The target is a Bacteroidota signal transduction histidine kinase internal region domain-containing protein, possibly just one domain of it: MKLSNLMRQFTDDTSVEFVPLDEELHFIRDYVELQQLRLSEKTTINCNLTESEKPLRIAPRLLIPFIDNAFKYGVSNRTVSSIDIDLHVEGNTLHFSVRNAIHANNAERQASSGVGLENVKRRLELLYEGRHTLTQEQTDAHYHLKLTLTLTP

The starting design is an 88-residue minibinder: MSEEELKIINAILRMVKRRNPRLYELFAKVLEYVEEEGLSEKEVERIAMELVRYVRERVSSGGGGFSYYDLFYAMMFRYYLVDYFENQ

Modelled complex:
């Protein structure tokens, strides 16, 4: 069973609206570490999460689907590749990005994927209407997702 | 125990030890017991499910010492512990 399947089971078993941001960031670091244990040496993970001094709160597991998308499409056993995950907070605004290498036969699929991202996009509209931006950009070499969220204490 | 499952179990233990020493102690005791007693897969599954239930109750009640994510760590621990015995 893949780690993402356990995440879906966890989501089905729990109902929590918001958690402390620092708990979400610690969880993301752990989740990325577990994903790395299953990768070949050809994929490099750069995860830079900057904690906030403020006691901000976030909807739990909101960012994990975007990270899962990068692992799904950005891993290659044949070529050197990278996944870059970056997060910082300015004021009450969280800036999050994920970049992964593009493998030619996956390009259209990643930009238009997939059941997991539809659920998180719905959650963004329900919980952060008017308080988020989400963009997906694609070059010949990289897929880049950018998200901003205005958080509250 | 297969090397892949053990590697993941040890990573989970390391993560939990940093975040919640009480939960770490429960996981460590369960792992030690399962390894020492030569339990069947069915017995391992039962013990692991009891651990998950224990954690779920503490998270749901808001009782001290368990955070929202501790349930996920318990679910991962159960899965990989049972998977270890399936691959014996």
């Amino acid at each position: 069973m893949k780690l993402s399947n356990l995440m879906r089971q966890f989501t089905d078993d729990t109902s929590v609206e918001f958690v402390p941001l620092d708990e979400e960031l610690h969880f993301i670091r752990d989740y990325v570490e577990l994903q790395q244990l299953r990768l070949s040496e050809k994929t490099t993970i750069n995860c830079n999460l900057t904690e906030s001094e403020k006691p901000l709160r976030i909807a739990p597991r909101l960012l994990i689907p975007f990270i899962d998308n990068a692992f799904k499409y950005g891993v290659s056993n044949r070529t050197v590749s990278s996944i870059d995950i970056d997060l910082h907070v300015e004021g009450n605004t969280l800036h999050f990005s994920v970049r992964n290498a593009i493998h030619a036969n996956n390009a259209e699929r990643q930009a238009s994927s997939g059941v997991g991202l539809e659920n998180v996009k719905r959650r963004l509209e329900l919980l952060y209407e008017g308080r988020h931006t989400l963009t997906q950009e694609q070059t010949d070499a990289h897929y880049h997702l950018k998200l901003t969220l205005t958080l509250t204490p | 125990m297969s090397e892949e499952e053990l590697k993941i179990i040890n990573a989970i233990l390391r993560m939990v030890k940093r975040r919640n020493p009480r939960l770490y102690e429960l996981f460590a005791k369960v792992l030690e017991y399962v390894e020492e007693e030569g339990l069947s897969e069915k017995e391992v599954e039962r013990i692991a499910m009891e651990l998950v239930r224990y954690v779920r109750e503490r998270v749901s009640s808001g009782g001290g010492g368990f955070s929202y994510y501790d349930l996920f760590y318990a679910m991962m621990f159960r899965y990989y512990l049972v998977d270890y015995f399936e691959n014996q």

The site is mostly helical. Target L3, L6, M7, F10, F27, Y31, L34 and L37 form a hydrophobic patch, accompanied by charged E23, E24, D30, E33, R38 and R61. The binder starts out covering it mainly with helices 1 and 4. All structures and binding outcomes here are predictions from modeled complexes, not measurements. Each round mutates the best binder so far, which I call the reference.

In round 1, the predicted effect of F72->K + Y73->F on binding is strongly unfavorable. On helix 4 of the reference, F72 sits among target L6, M7, F10, F27 and Y31, while Y73 hydrogen-bonds to target D30. The mutant cannot be placed reliably. Burying a charge and deleting that hydroxyl are both plausible causes.

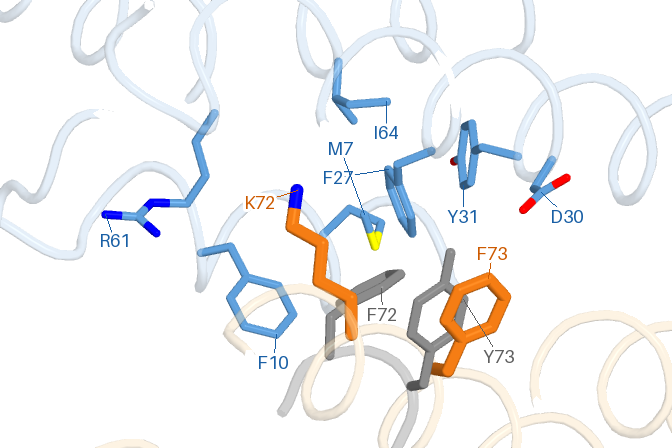
F72->K + Y73->F near target F10, F27 and D30, with old side chains gray, new ones orange and target residues blue. Only one of the repeated predictions is pictured each time, with dashes for its possible hydrogen bonds; the discussion ignores those that don't recur across predictions.

In round 2, the R56->N + Y68->F mutant should bind about as the reference does. Helix 3 loses the salt bridge from R56 to target D13. On helix 4, position 68 loses its hydrogen bonds to target T14 and R61, though it still touches the latter. Either these bonds matter little or new helix 1 contacts compensate.

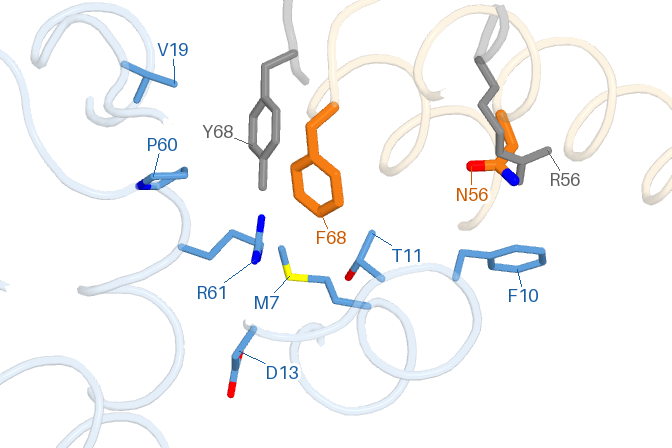
R56->N + Y68->F with target F10, D13 and R61.

In round 3, it seems from the model that Y68->E + R78->A + D83->K binds more strongly. E68 trades tyrosine's broad packing for a salt bridge with target R61 and a hydrogen bond to target S15. Binder positions 78 and 83 make no consistent contact before or after, so charge pairing is the likeliest explanation, though it is not isolated. All three mutations carry forward.

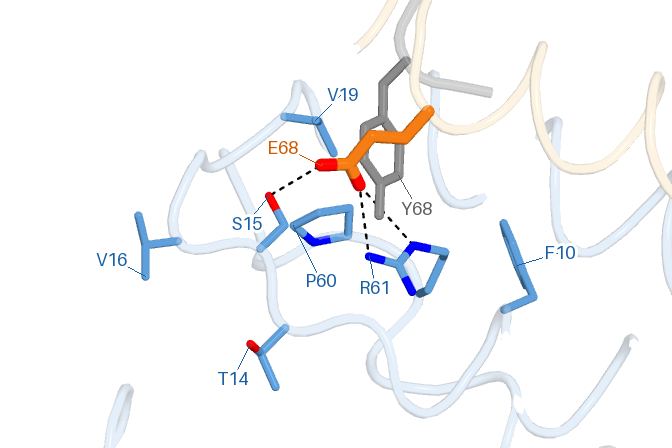
Y68->E with target T14, S15 and R61.

In round 4, R14->H + M15->D + R19->M + F72->I appears to compromise predicted binding severely. In the reference, helix 1 pairs R14 with target E33 and lays M15 across target D30, E33 and L34. No dependable complex emerges for the mutant. An aspartate beside two target acids could be repelled, but the F72 ring is gone too.

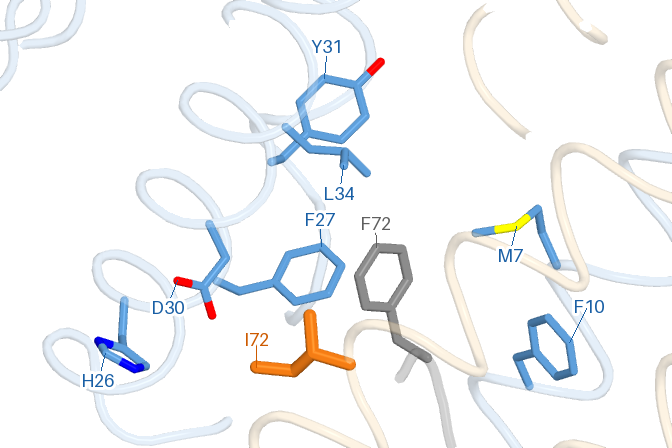
F72->I among target M7, F10, F27 and Y31.

Round 5 tries R19->L + E68->L + Y69->F + Y79->F, and the computed effect is very unfavorable. L68 cannot pair with target R61, and F69 packs more widely but loses the hydrogen bond to target E24. L19 only grazes the target, while F79 shifts onto target L3 and M7. Extra hydrophobic surface seems a poor substitute for those polar pairings.

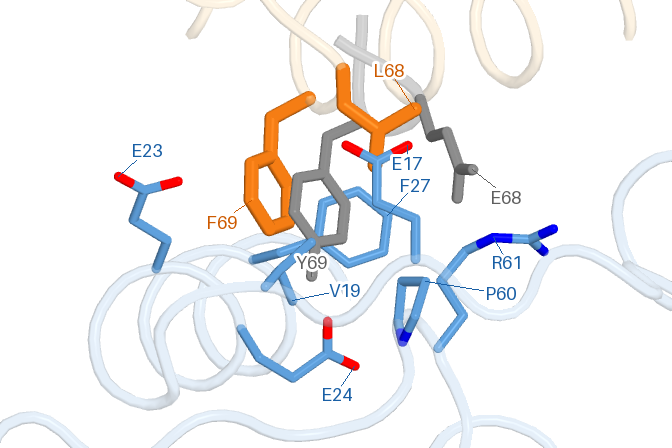
E68->L + Y69->F with target V19, E24 and R61.

In round 6, the M15->R + R18->S + R19->H mutant should bind far less avidly. It replaces the methionine lying against target L34 and removes the salt bridge from R18 to target D30, whereas R19 has only glancing contacts to lose. Without a trustworthy modeled complex, the blame cannot be divided.

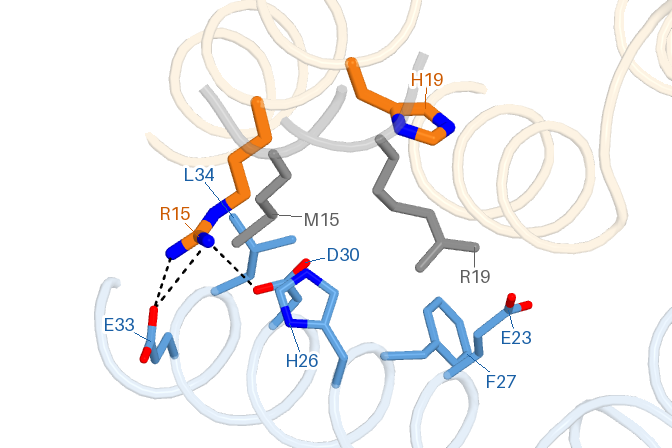
M15->R + R19->H with target H26, D30 and L34.

In round 7, the I8->M + M15->R + Y69->M + M75->L variant seems, by prediction, to bind much less strongly. The reference rests I8 on target L37 and M75 on target L6 and Q9, while the mutant finds no convincing placement. Methionine at 69 cannot reproduce the hydroxyl bond to target E24, and arginine at 15 is again a suspect.

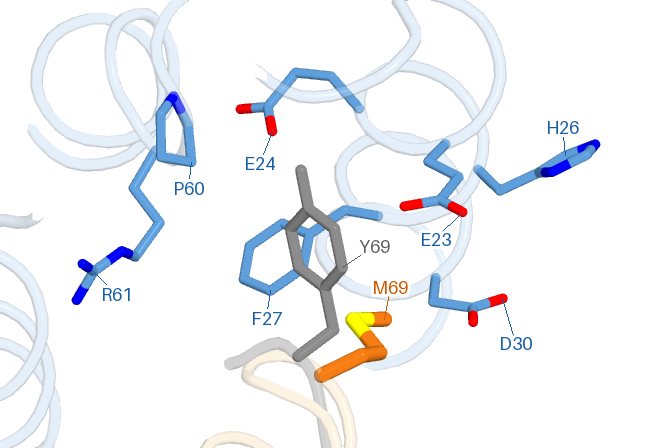
Y69->M with target E23, E24 and F27.

In round 8, I12->E + R19->N + M49->L appears to cut modeled binding sharply. N19 gains hydrogen bonds to target H26 and D30, but E12 puts a carboxylate against hydrophobic target L34, and L49 on helix 3 loosens the contact with target M1. Stripping water from that charge may cost more than the new bonds return.

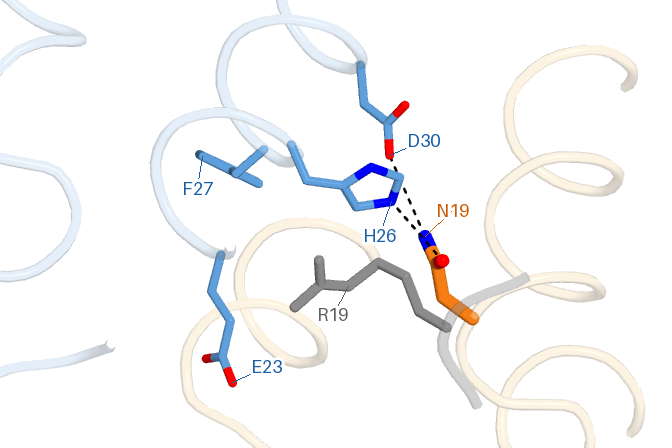
R19->N with target H26 and D30.

For round 9, R19->E + R56->F + F72->G + Y79->F, the binding prediction is heavily unfavorable. The mutant's position is uncertain, but glycine at 72 would vacate the space among target M7, F10, F27, Y31 and L34. E19 could also be repelled by target E23 and D30.

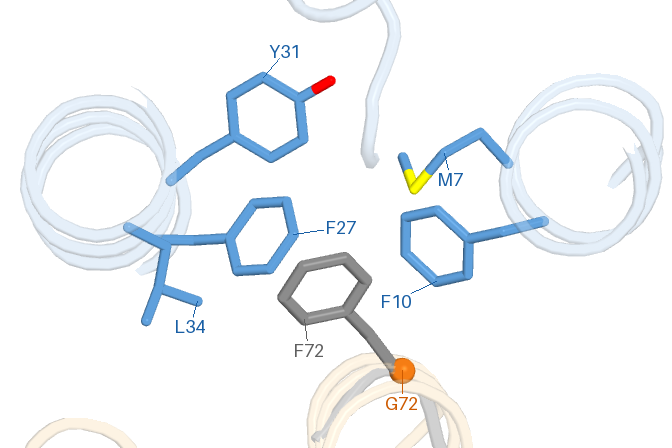
F72->G laid onto the reference's pose, with target M7, F10, F27 and Y31.

In round 10, the M15->L + F72->I mutant is expected to bind less avidly. L15 keeps target D30 and L34 but drops target E33. I72 touches only target F27 and R61, so a short, beta-branched side chain may not reach far enough across the patch. Either mutation could be responsible.

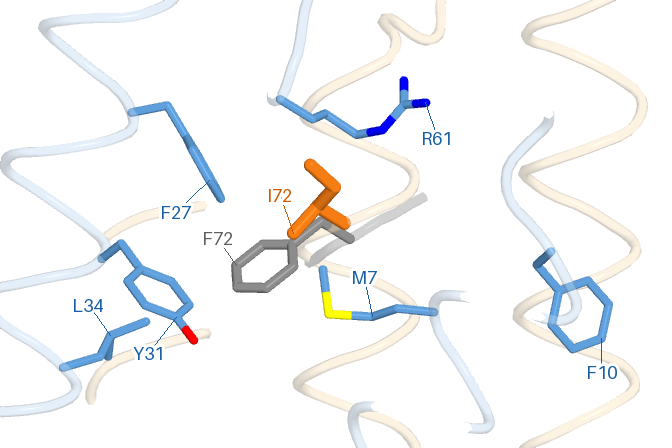
F72->I with target M7, F27 and R61.

In round 11, the model suggests that K7->Y + E68->Y + Y80->E binds less strongly. Position 7 stays against target L37, and E80 swaps packing and a hydrogen bond for a salt bridge with target R38. Y68 keeps only a hydrogen bond to target R61, which fits a preference for glutamate there without proving it.

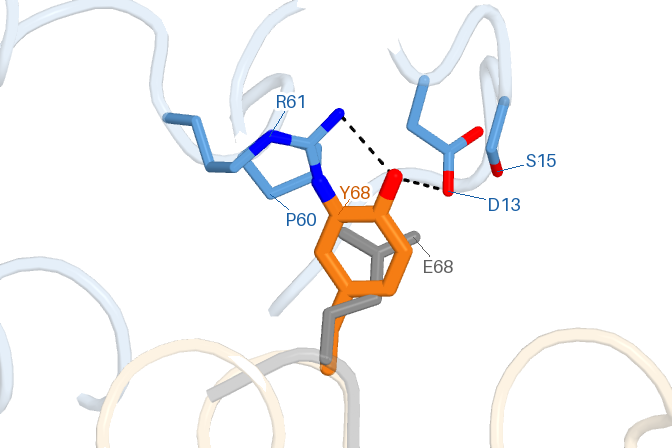
E68->Y with target S15, P60 and R61.

In round 12, Y69->G + F72->N + Y73->A appears to damage computed binding badly. Three rings leave helix 4 together, along with the hydrogen bonds to target E24 and D30. No reliable arrangement is found, probably because little remains to cover target F27 and its neighbors.

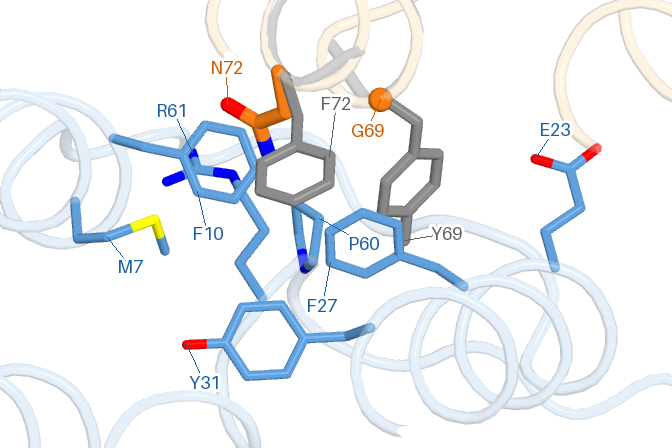
Y69->G + F72->N laid onto the reference's pose, with target F10, E23 and F27.

Round 13 tries R56->K + F72->M, and the predicted effect is favorable. Where R56 merely brushes target Q9, K56 lies against target F10 and hydrogen-bonds to its backbone. M72 keeps target M7 and F27 and adds target R61, giving up the ring's other contacts, while binder M49 and V52 settle onto target L6 and F10. Flexible methionine may let helix 3 share the patch, though neither mutation is tested alone. Both carry forward.

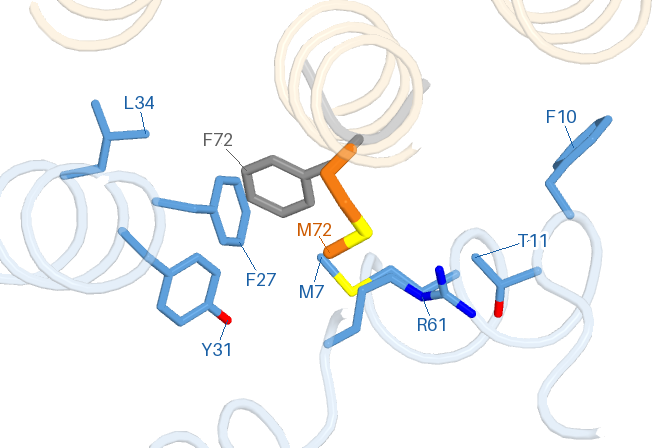
F72->M with target M7, F10, F27 and R61.

In round 14, the A11->W + R19->M + K56->R + M76->F mutant should bind much less avidly. In the reference, R19 now bonds to target H26 and D30, A11 sits close to target L34 and L37, and M76 nestles among target L3, F27, Y31 and L34. The mutant has no credible docking geometry. Larger rings could crowd the interface, and the polar links from position 19 would be lost.

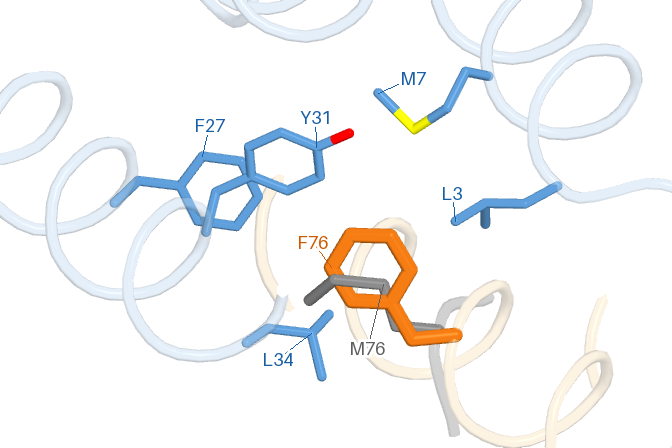
M76->F among target L3, F27, Y31 and L34.

In round 15, R19->Y + K56->F + M75->K seems to bind less strongly in the model. Y19 and F56 still touch target H26 and F10, respectively, but lose their polar bonds. K75 reaches the backbone of target M7 and Q9 while leaving target F10 and T11. Its charge may suit this greasy surface poorly.

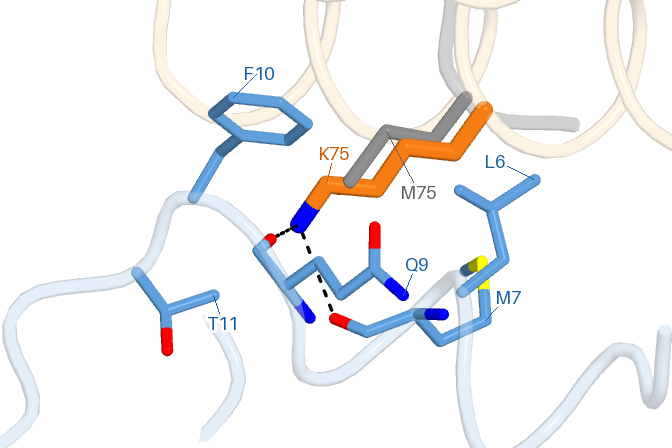
M75->K with target L6, M7, Q9 and F10.

In round 16, M15->F + E45->D + Y69->H + Y79->F appears to weaken predicted binding greatly. In the reference, E45 hardly reaches target M1, Y79 covers the target's first three residues, and Y69 spans target V19, E23, E24 and F27. Histidine may be too short at 69, or phenylalanine too bulky at 15, but the mutant complex is too uncertain to tell.

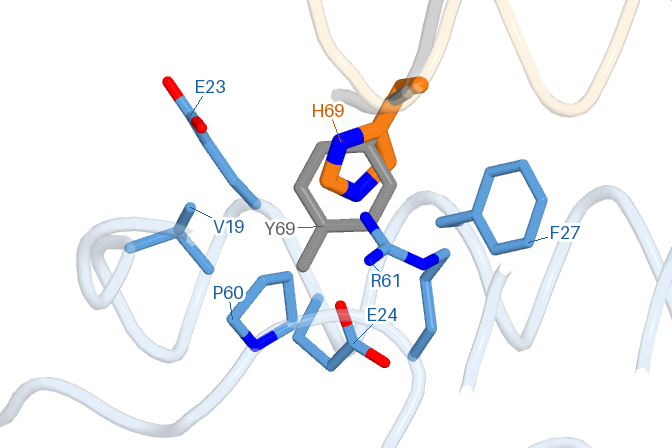
Y69->H with target V19, E24 and F27.

Round 17 tries E4->T + I47->V + M75->I + M76->L, and the computed effect is favorable. T4 rests against target R38, which E4 only skims, and position 47 stays off the interface. I75 keeps target L6, M7 and F10, and L76 keeps target L3, F27 and Y31. Less flexible side chains may cost less to hold in place, although the contacts alone do not explain the gain. All four mutations carry forward.

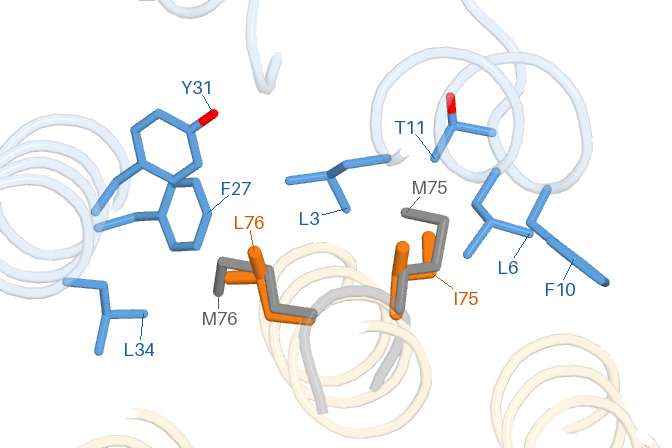
M75->I + M76->L with target L3, L6, F10, F27 and Y31.

The best design combines rounds 3, 13 and 17 and is predicted to bind far better than the start, with a confidently modeled interface: MSETELKIINAILRMVKRRNPRLYELFAKVLEYVEEEGLSEKEVERVAMELVRYVKERVSSGGGGFSEYDLMYAILFAYYLVKYFENQ

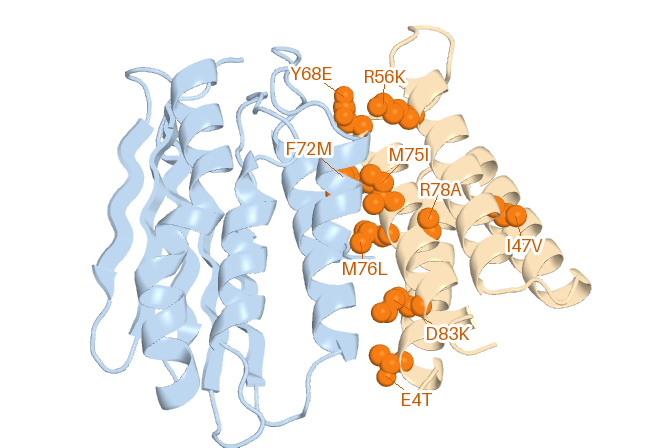
The whole final complex, with the target pale blue, the binder pale orange and side chains that differ from the start as orange spheres.

Against this target, the predictions favor a hydrophobic face on binder helix 4, with M72, I75 and L76 over target L3, L6, M7, F10, F27 and Y31. Around it they favor matched polar groups: E68 for target R61, and tyrosines at 69 and 73 for target E24 and D30. Binder Y79 covers the start of the target chain and Y80 meets target R38. Helix 1 supplies nonpolar I8, I12 and M15 along target L34 and L37, plus R19 near the target's acids, while helix 3 surrounds target F10 with M49, V52, R53 and K56.

The predictions disfavor variants with charges at binder positions 12, 15, 72 or 75, short or beta-branched residues at 72, added rings at 11, 15 or 76, or a replacement for Y69. Every round changes several residues, so these preferences are inferred from combinations.